Mutating a minibinder against DNA polymerase III subunit beta

The target is DNA polymerase III subunit beta from an unclassified Bacteroidota, possibly a single domain of it.

Target sequence: MDEIYALKHRLERVLPEVELYVFGSRARGDFYPDSDVDLAVVTPAFEEKDELERYDLIRDDLRDVFGATPVDVVLYTPEEFEEGTEAFLPSVIEDEGIRV

Starting binder: RRSRRFRRKLRAFARIYERIKRPFRRAFLRRLRRILRRAGLDSDDVIFDSYFVFQVPIQRVASAVFERLLRQP

Modelled complex:
Amino acid sequence: MDEIYALKHRLERVLPEVELYVFGSRARGDFYPDSDVDLAVVTPAFEEKDELERYDLIRDDLRDVFGATPVDVVLYTPEEFEEGTEAFLPSVIEDEGIRV
Amino acid sequence: RRSRRFRRKLRAFARIYERIKRPFRRAFLRRLRRILRRAGLDSDDVIFDSYFVFQVPIQRVASAVFERLLRQP
Repeated sequence: MDEIYALKHRLERVLPEVELYVFGSRARGDFYPDSDVDLAVVTPAFEEKDELERYDLIRDDLRDVFGATPVDVVLYTPEEFEEGTEAFLPSVIEDEGIRV
Repeated sequence: RRSRRFRRKLRAFARIYERIKRPFRRAFLRRLRRILRRAGLDSDDVIFDSYFVFQVPIQRVASAVFERLLRQP
């Protein structure tokens, strides 16, 4: 969780209205020490941007916080996150996610 | 839509997805590092960015499969 809090603080300095969620095994507490980190970043800054453009807004902070460790990250606008409550990953996050 | 049926399907599929995704990612990253190292292009930044590109289509396929699962009785 320390890295995840560090990421949240970094993103708050550069992105408007950013929310960060942890989901998957780390949110459920059934993970190994080297288990994947599953994160969702929600911000209106992603509007009108494709996935690579969204990633470009956050990649340096992800790299600085997590180093060479790849993380599973999904990037939503608030509308996509709310509208997709029947979609797979937004539904997983609603069911088990932890807001940071 | 938070019915017991929806949540049952959601949780079952999410666990299957996690079981499938992890071995694929591990194998992909291992092979990618080997290929890049032989070409003299291995760097943590290239691996990190390549992993993001790799996961996008997998996430989209998973979402499409889940939507079809919801249509089953």

All structures and binding changes here are computer predictions, not laboratory measurements.

1. Q: What do F6H, R25L, Y51S and Q55R do to the starting binder, our first baseline? A: Computed binding drops sharply, and the mutant cannot be placed reliably. In the baseline, binder F6 rests on target S91, R25 pairs with target D36 and D72, and Y51 and Q55 hydrogen-bond to target D72 and the V73 backbone, respectively. Disturbing so much around D72 may be the cause, but no mutation is isolated.

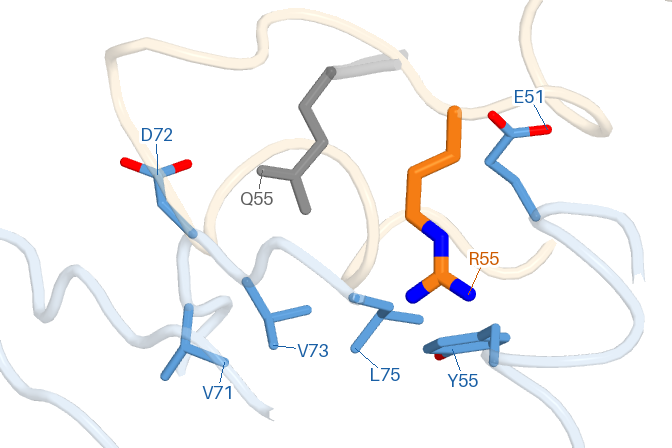
Q55R, laid onto the baseline's pose near target D72 and V73, with the old side chain gray, the new one orange and target residues blue. Dashes in these pictures mark polar contacts in a single prediction; the text goes by what most predictions agree on, which may be fewer bonds.

2. Q: How does the binder respond to R2K and Q59V? A: The pair is predicted to be neutral, so the baseline stays. Lysine keeps the positive charge and the salt bridge to target E94, while valine touches target L89 as glutamine did.

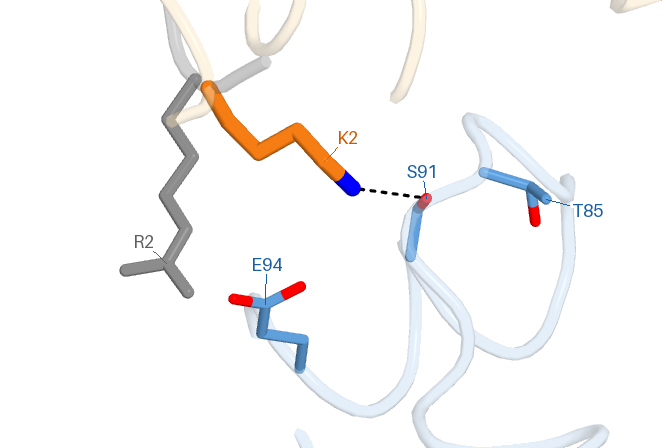
R2K with target T85, S91 and E94.

3. Q: What follows from F13L, E18D, F48L and F52L? A: Computed binding goes down. Binder positions 13 and 18 still reach target F88 and R28, respectively. However, L48 only grazes the target, and L52 keeps just Y55 from a pocket of target E51, L52, Y55, V73 and L75. Leucine may be too small to replace these rings, though the mutations cannot be judged separately.

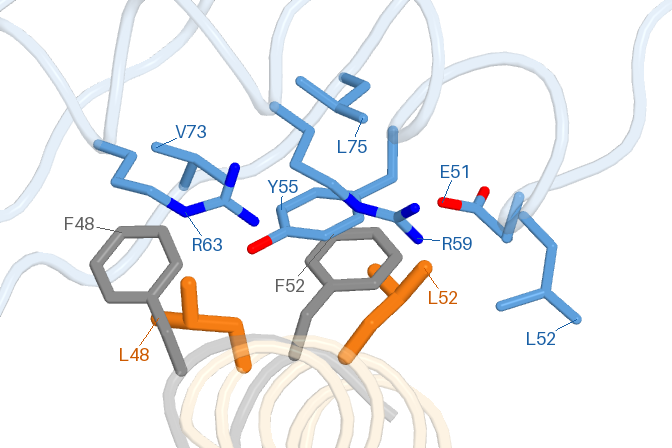
F52L and F48L with target L52, Y55, R63, V73 and L75.

4. Q: What does R33L do in the binder's first helix? A: Computed binding stays about level, and the mutation is not kept. Neither arginine nor leucine makes a lasting target contact here, which probably explains the indifference.

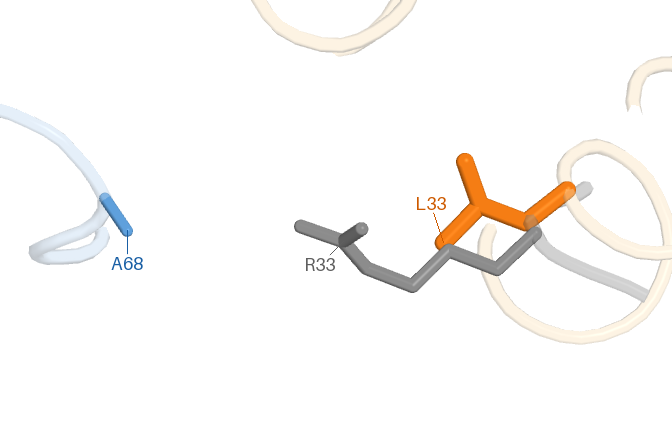
R33L near target A68.

5. Q: How do R2Q and R22Y fare? A: They are predicted to be strongly deleterious, leaving no dependable model of the complex. Binder R2 had paired with target E94, and R22 had only brushed target D36. Losing positive charge beside acidic residues is a plausible cause, but these few contacts hardly explain so large a fall.

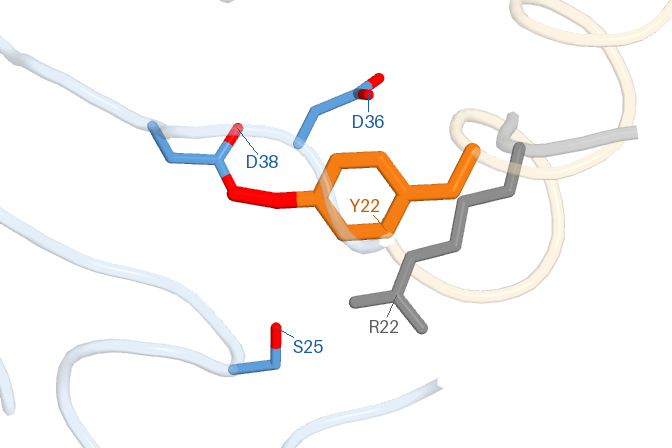
R22Y with target S25, D36 and D38.

6. Q: What about F6Y with R22F? A: This combination is expected to hurt. Binder Y6 hydrogen-bonds to target S91, where phenylalanine simply packed, and F22 lies against target D36. Elsewhere, binder Y51 loses touch with target V71. A phenyl ring offers aspartate no opposite charge, which may matter, and the new hydrogen bond does not rescue the mutant.

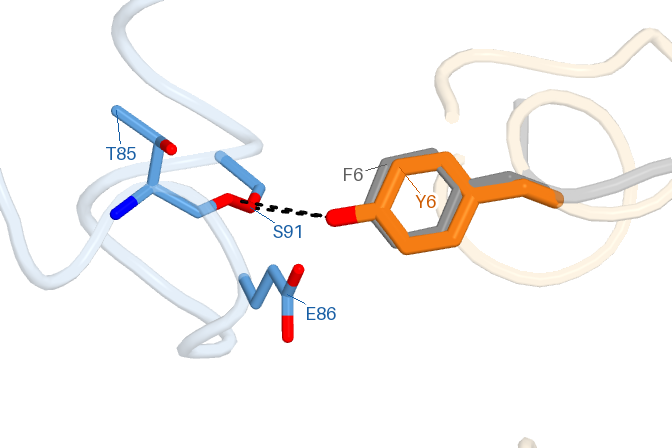
F6Y with target T85, E86 and S91.

7. Q: What happens with F13L, A14R, Y51D and R60K? A: Computed binding falls steeply, and no trustworthy placement emerges. Binder F13 and A14 had leaned on target F88, Y51 had bonded to target D72, and R60 had paired with target E51. Aspartate facing D72 could be repelled, and arginine could crowd F88, but both explanations are inferences.

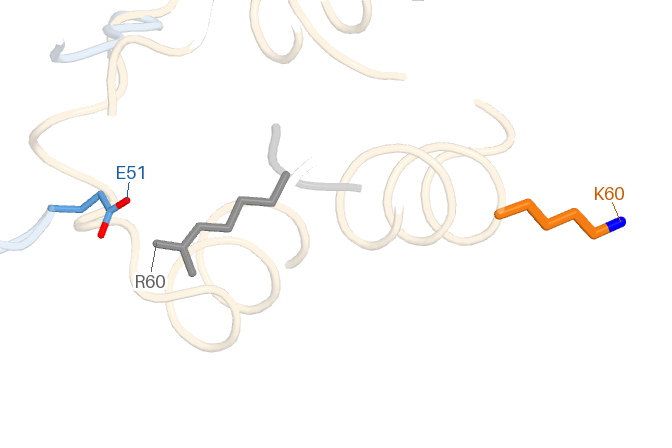
R60K, laid onto the baseline's pose, with target E51.

8. Q: What does F48H do in the binder's second helix? A: Computed binding goes up, and this mutant becomes the baseline. Phenylalanine packed against target L62 and R63. Histidine keeps R63, adds target P70 and hydrogen-bonds to the backbone of target G67, while its own backbone bonds to target Y55. Binder R25 and R33 also gain bonds to the target backbone at P70 and A68, respectively. A polar ring seems to suit this loop edge because it can both pack and bond.

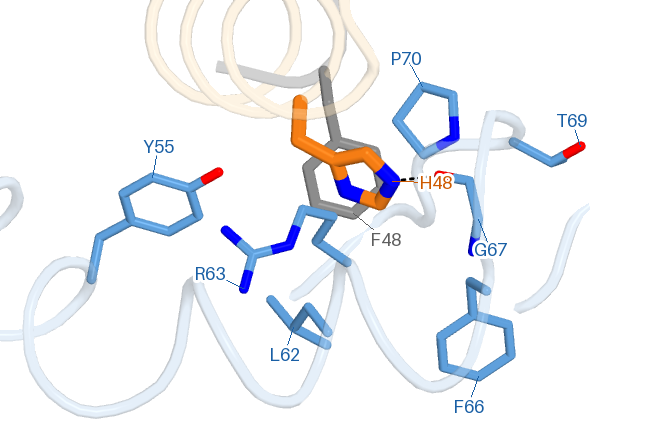
F48H with target Y55, L62, R63, G67 and P70.

9. Q: How do F6W, E18S, P23V and R25K affect the baseline? A: They are predicted to be beneficial, and all four join the baseline. Binder S18 trades a salt bridge to target R28 for a hydrogen bond, removing a negative charge near target D38 and E96. K25 pairs with target D72 as well as D36 and keeps the bond to the P70 backbone. W6 stays on target S91. V23, like proline, makes no lasting contact, though it may favor the helix. Any of these could contribute.

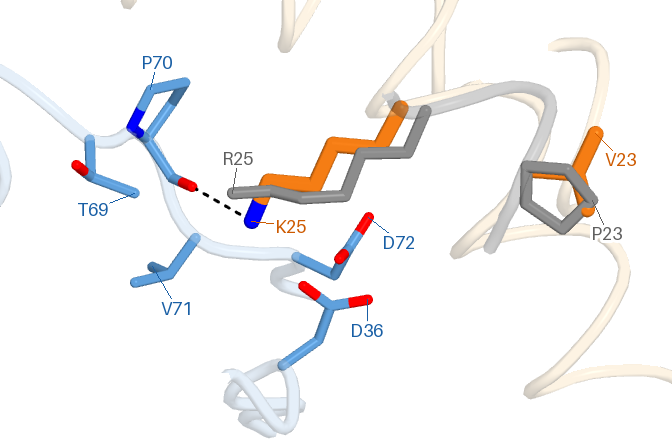
R25K and P23V with target D36, P70 and D72.

10. Q: What is the effect of D49E? A: It is expected to hurt. Glutamate keeps the salt bridge to target R59 and still touches target Y55, but the hydrogen bonds to Y55 disappear. Since the charge is unchanged, the extra carbon probably spoils a geometry that aspartate fits.

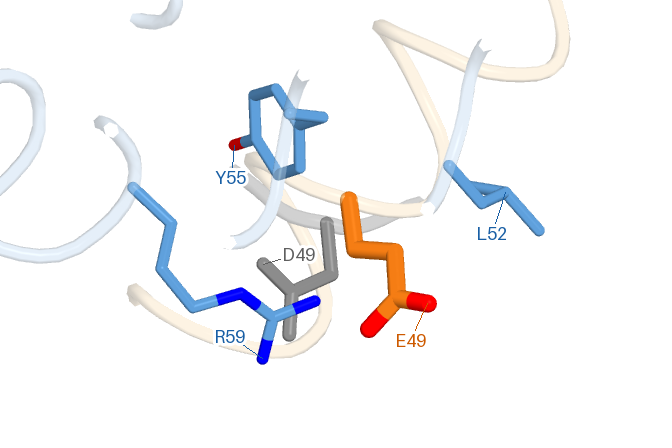
D49E with target L52, Y55 and R59.

11. Q: Where do P57A and E67D leave the binder? A: Computed binding is essentially unchanged, and the baseline stands. Binder position 57 has no lasting contact either way. The shorter D67 gives up packing on target A87 and F88 and a bond to the F88 backbone. Either these contacts matter little or replacing a helical proline offsets their loss.

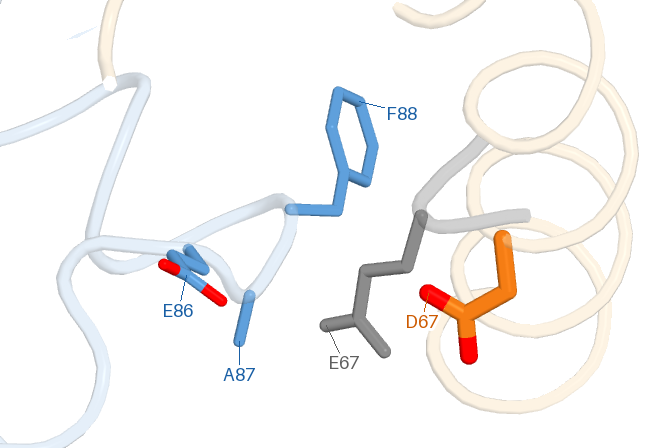
E67D with target E86, A87 and F88.

12. Q: What comes of R15Y and Y51K? A: Computed binding goes down sharply. Binder R15 had paired with target D30 and packed on target R28, while Y51 had rested on target P70 and D72 and bonded to D72. Neither replacement holds a contact. Lysine might seem a good partner for D72, but it apparently cannot stand in for the ring, although R15Y may share the blame.

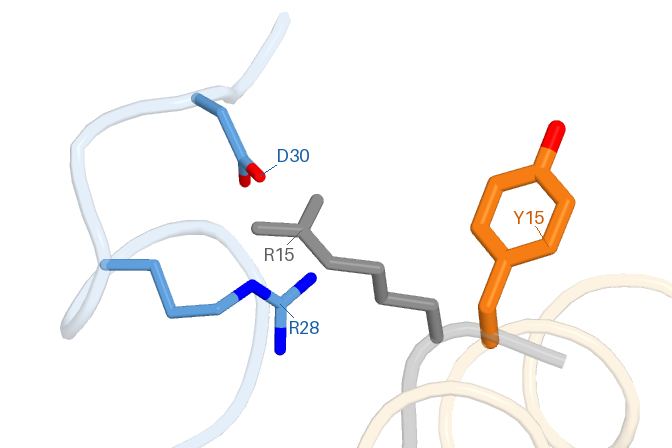
R15Y with target R28 and D30.

13. Q: What do F24L and S50I bring? A: The pair is expected to help, and both mutations enter the baseline. Neither position contacts the target steadily before or after, although binder V56 regains its packing on target E51. The contacts say little about the gain, which might come from how the binder's helices fit together.

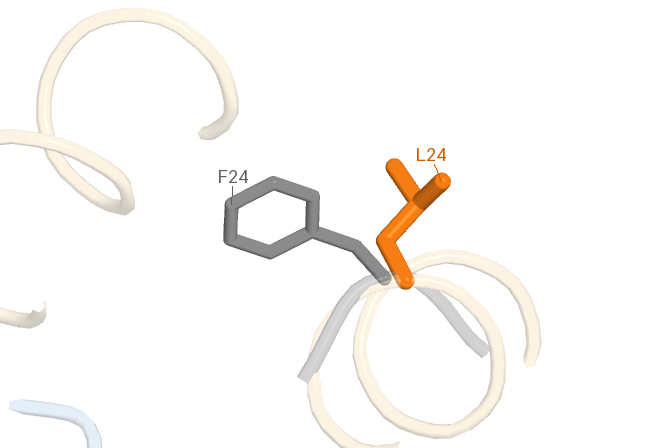
F24L, with no target residue close enough to draw.

14. Q: How does the mutant with E67R and L70G compare? A: It is predicted to be deleterious. Binder R67 loses glutamate's contacts with target E86, A87 and F88, and G70 loses leucine's light touch on F88. The salt bridge from binder R60 to target E51 also goes. Mutant 11 shed similar contacts at position 67 without a predicted cost, so the reversed charge or a helix loosened by glycine may matter more.

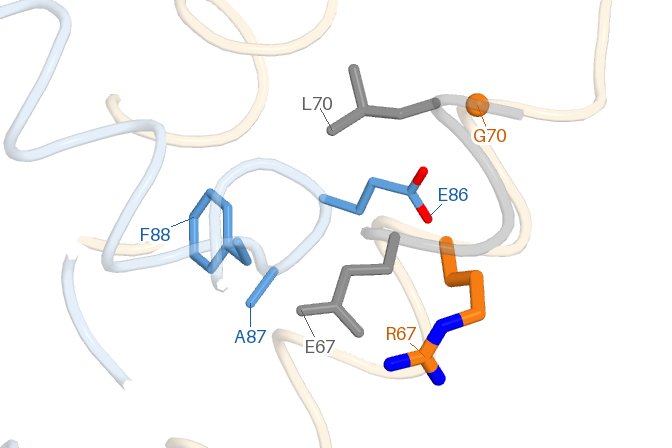
E67R and L70G with target E86, A87 and F88.

15. Q: What happens with R11Y and S63L? A: Computed binding suffers a large drop. Binder Y11 loses both the packing and the salt bridge that arginine made with target D95. L63 touches target L89 as well as F88, while binder Q59 leaves target V74. The lost charge pair is a likely cause, though crowding by leucine cannot be excluded.

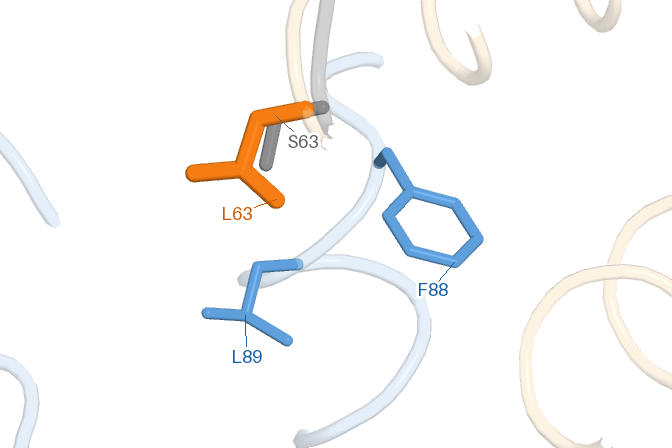
S63L with target F88 and L89.

16. Q: What does F13V do on its own? A: Computed binding goes down. Valine still touches target F88, but binder S63 no longer does. A small branched side chain probably covers that ring less well and is less comfortable in a helix. Mutants 3 and 7 also shrank position 13, consistent with a preference for phenylalanine.

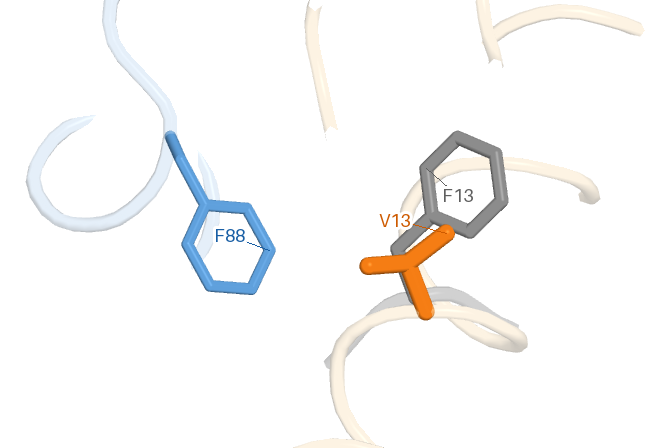
F13V with target F88.

17. Q: What is the result of R15D, R22Y, R26Y and R33I? A: They are expected to hurt badly. In this baseline, binder R15 pairs with target D30, R22 and R26 pair with target D34, and R33 bonds to the backbone of target A68. All those links vanish, leaving only Y22 brushing D34. Stripping positive charge from beside an acidic loop probably explains much of the fall, though no single arginine can be singled out.

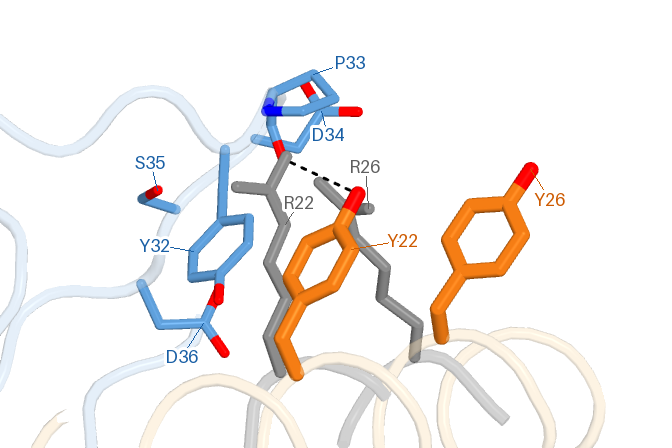
R22Y and R26Y with target Y32, D34 and D36.

18. Q: Does A39L change anything? A: It is predicted to be neutral and is not kept. Neither alanine nor leucine at this first-helix position holds on to the target, so the extra bulk seems simply to be tolerated.

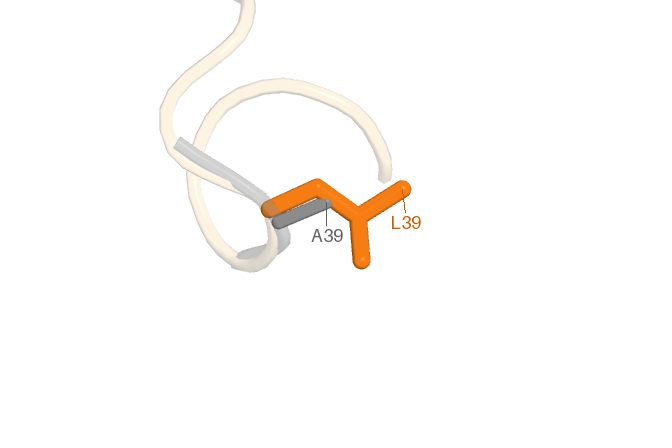
A39L, with no target residue close enough to draw.

The best design is mutant 13, which carries F6W, E18S, P23V, F24L, R25K, F48H and S50I. Its computed binding is far above that of the starting binder, and its interface is modelled with confidence.

Final binder: RRSRRWRRKLRAFARIYSRIKRVLKRAFLRRLRRILRRAGLDSDDVIHDIYFVFQVPIQRVASAVFERLLRQP

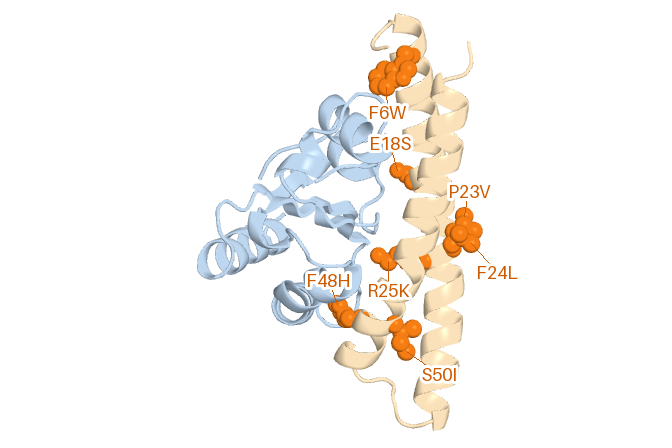
The final complex, with the target pale blue, the binder pale orange and side chains that differ from the start as orange spheres.

The predictions favor a first helix that meets the target's acidic residues with positive charge: binder R11 at D95, R15 at D30, R22 and R26 at D34, and K21 and K25 around D72. Lysine also serves at binder position 2, facing target E94. At position 18, near target D38 and E96, the best design has a small, uncharged serine. Most of this evidence comes from combined mutations, so the pattern is firmer than any one assignment.

The predictions also favor rings at the packing sites: binder F13 on target F88, Y51 on target P70 and D72, and F52 in the pocket around target Y55, V73 and L75. Single mutations give the clearest support for phenylalanine at binder position 13, histidine at 48 to bond with the target's G67 backbone, and the short aspartate at 49 to engage target Y55 and R59.

The changes to avoid, as computed, are shrinking those rings, lengthening binder D49 and swapping interface arginines for aromatic or acidic residues. Positions away from the interface are still worth exploring, since the changes at binder positions 24 and 50 together raise computed binding without touching the target.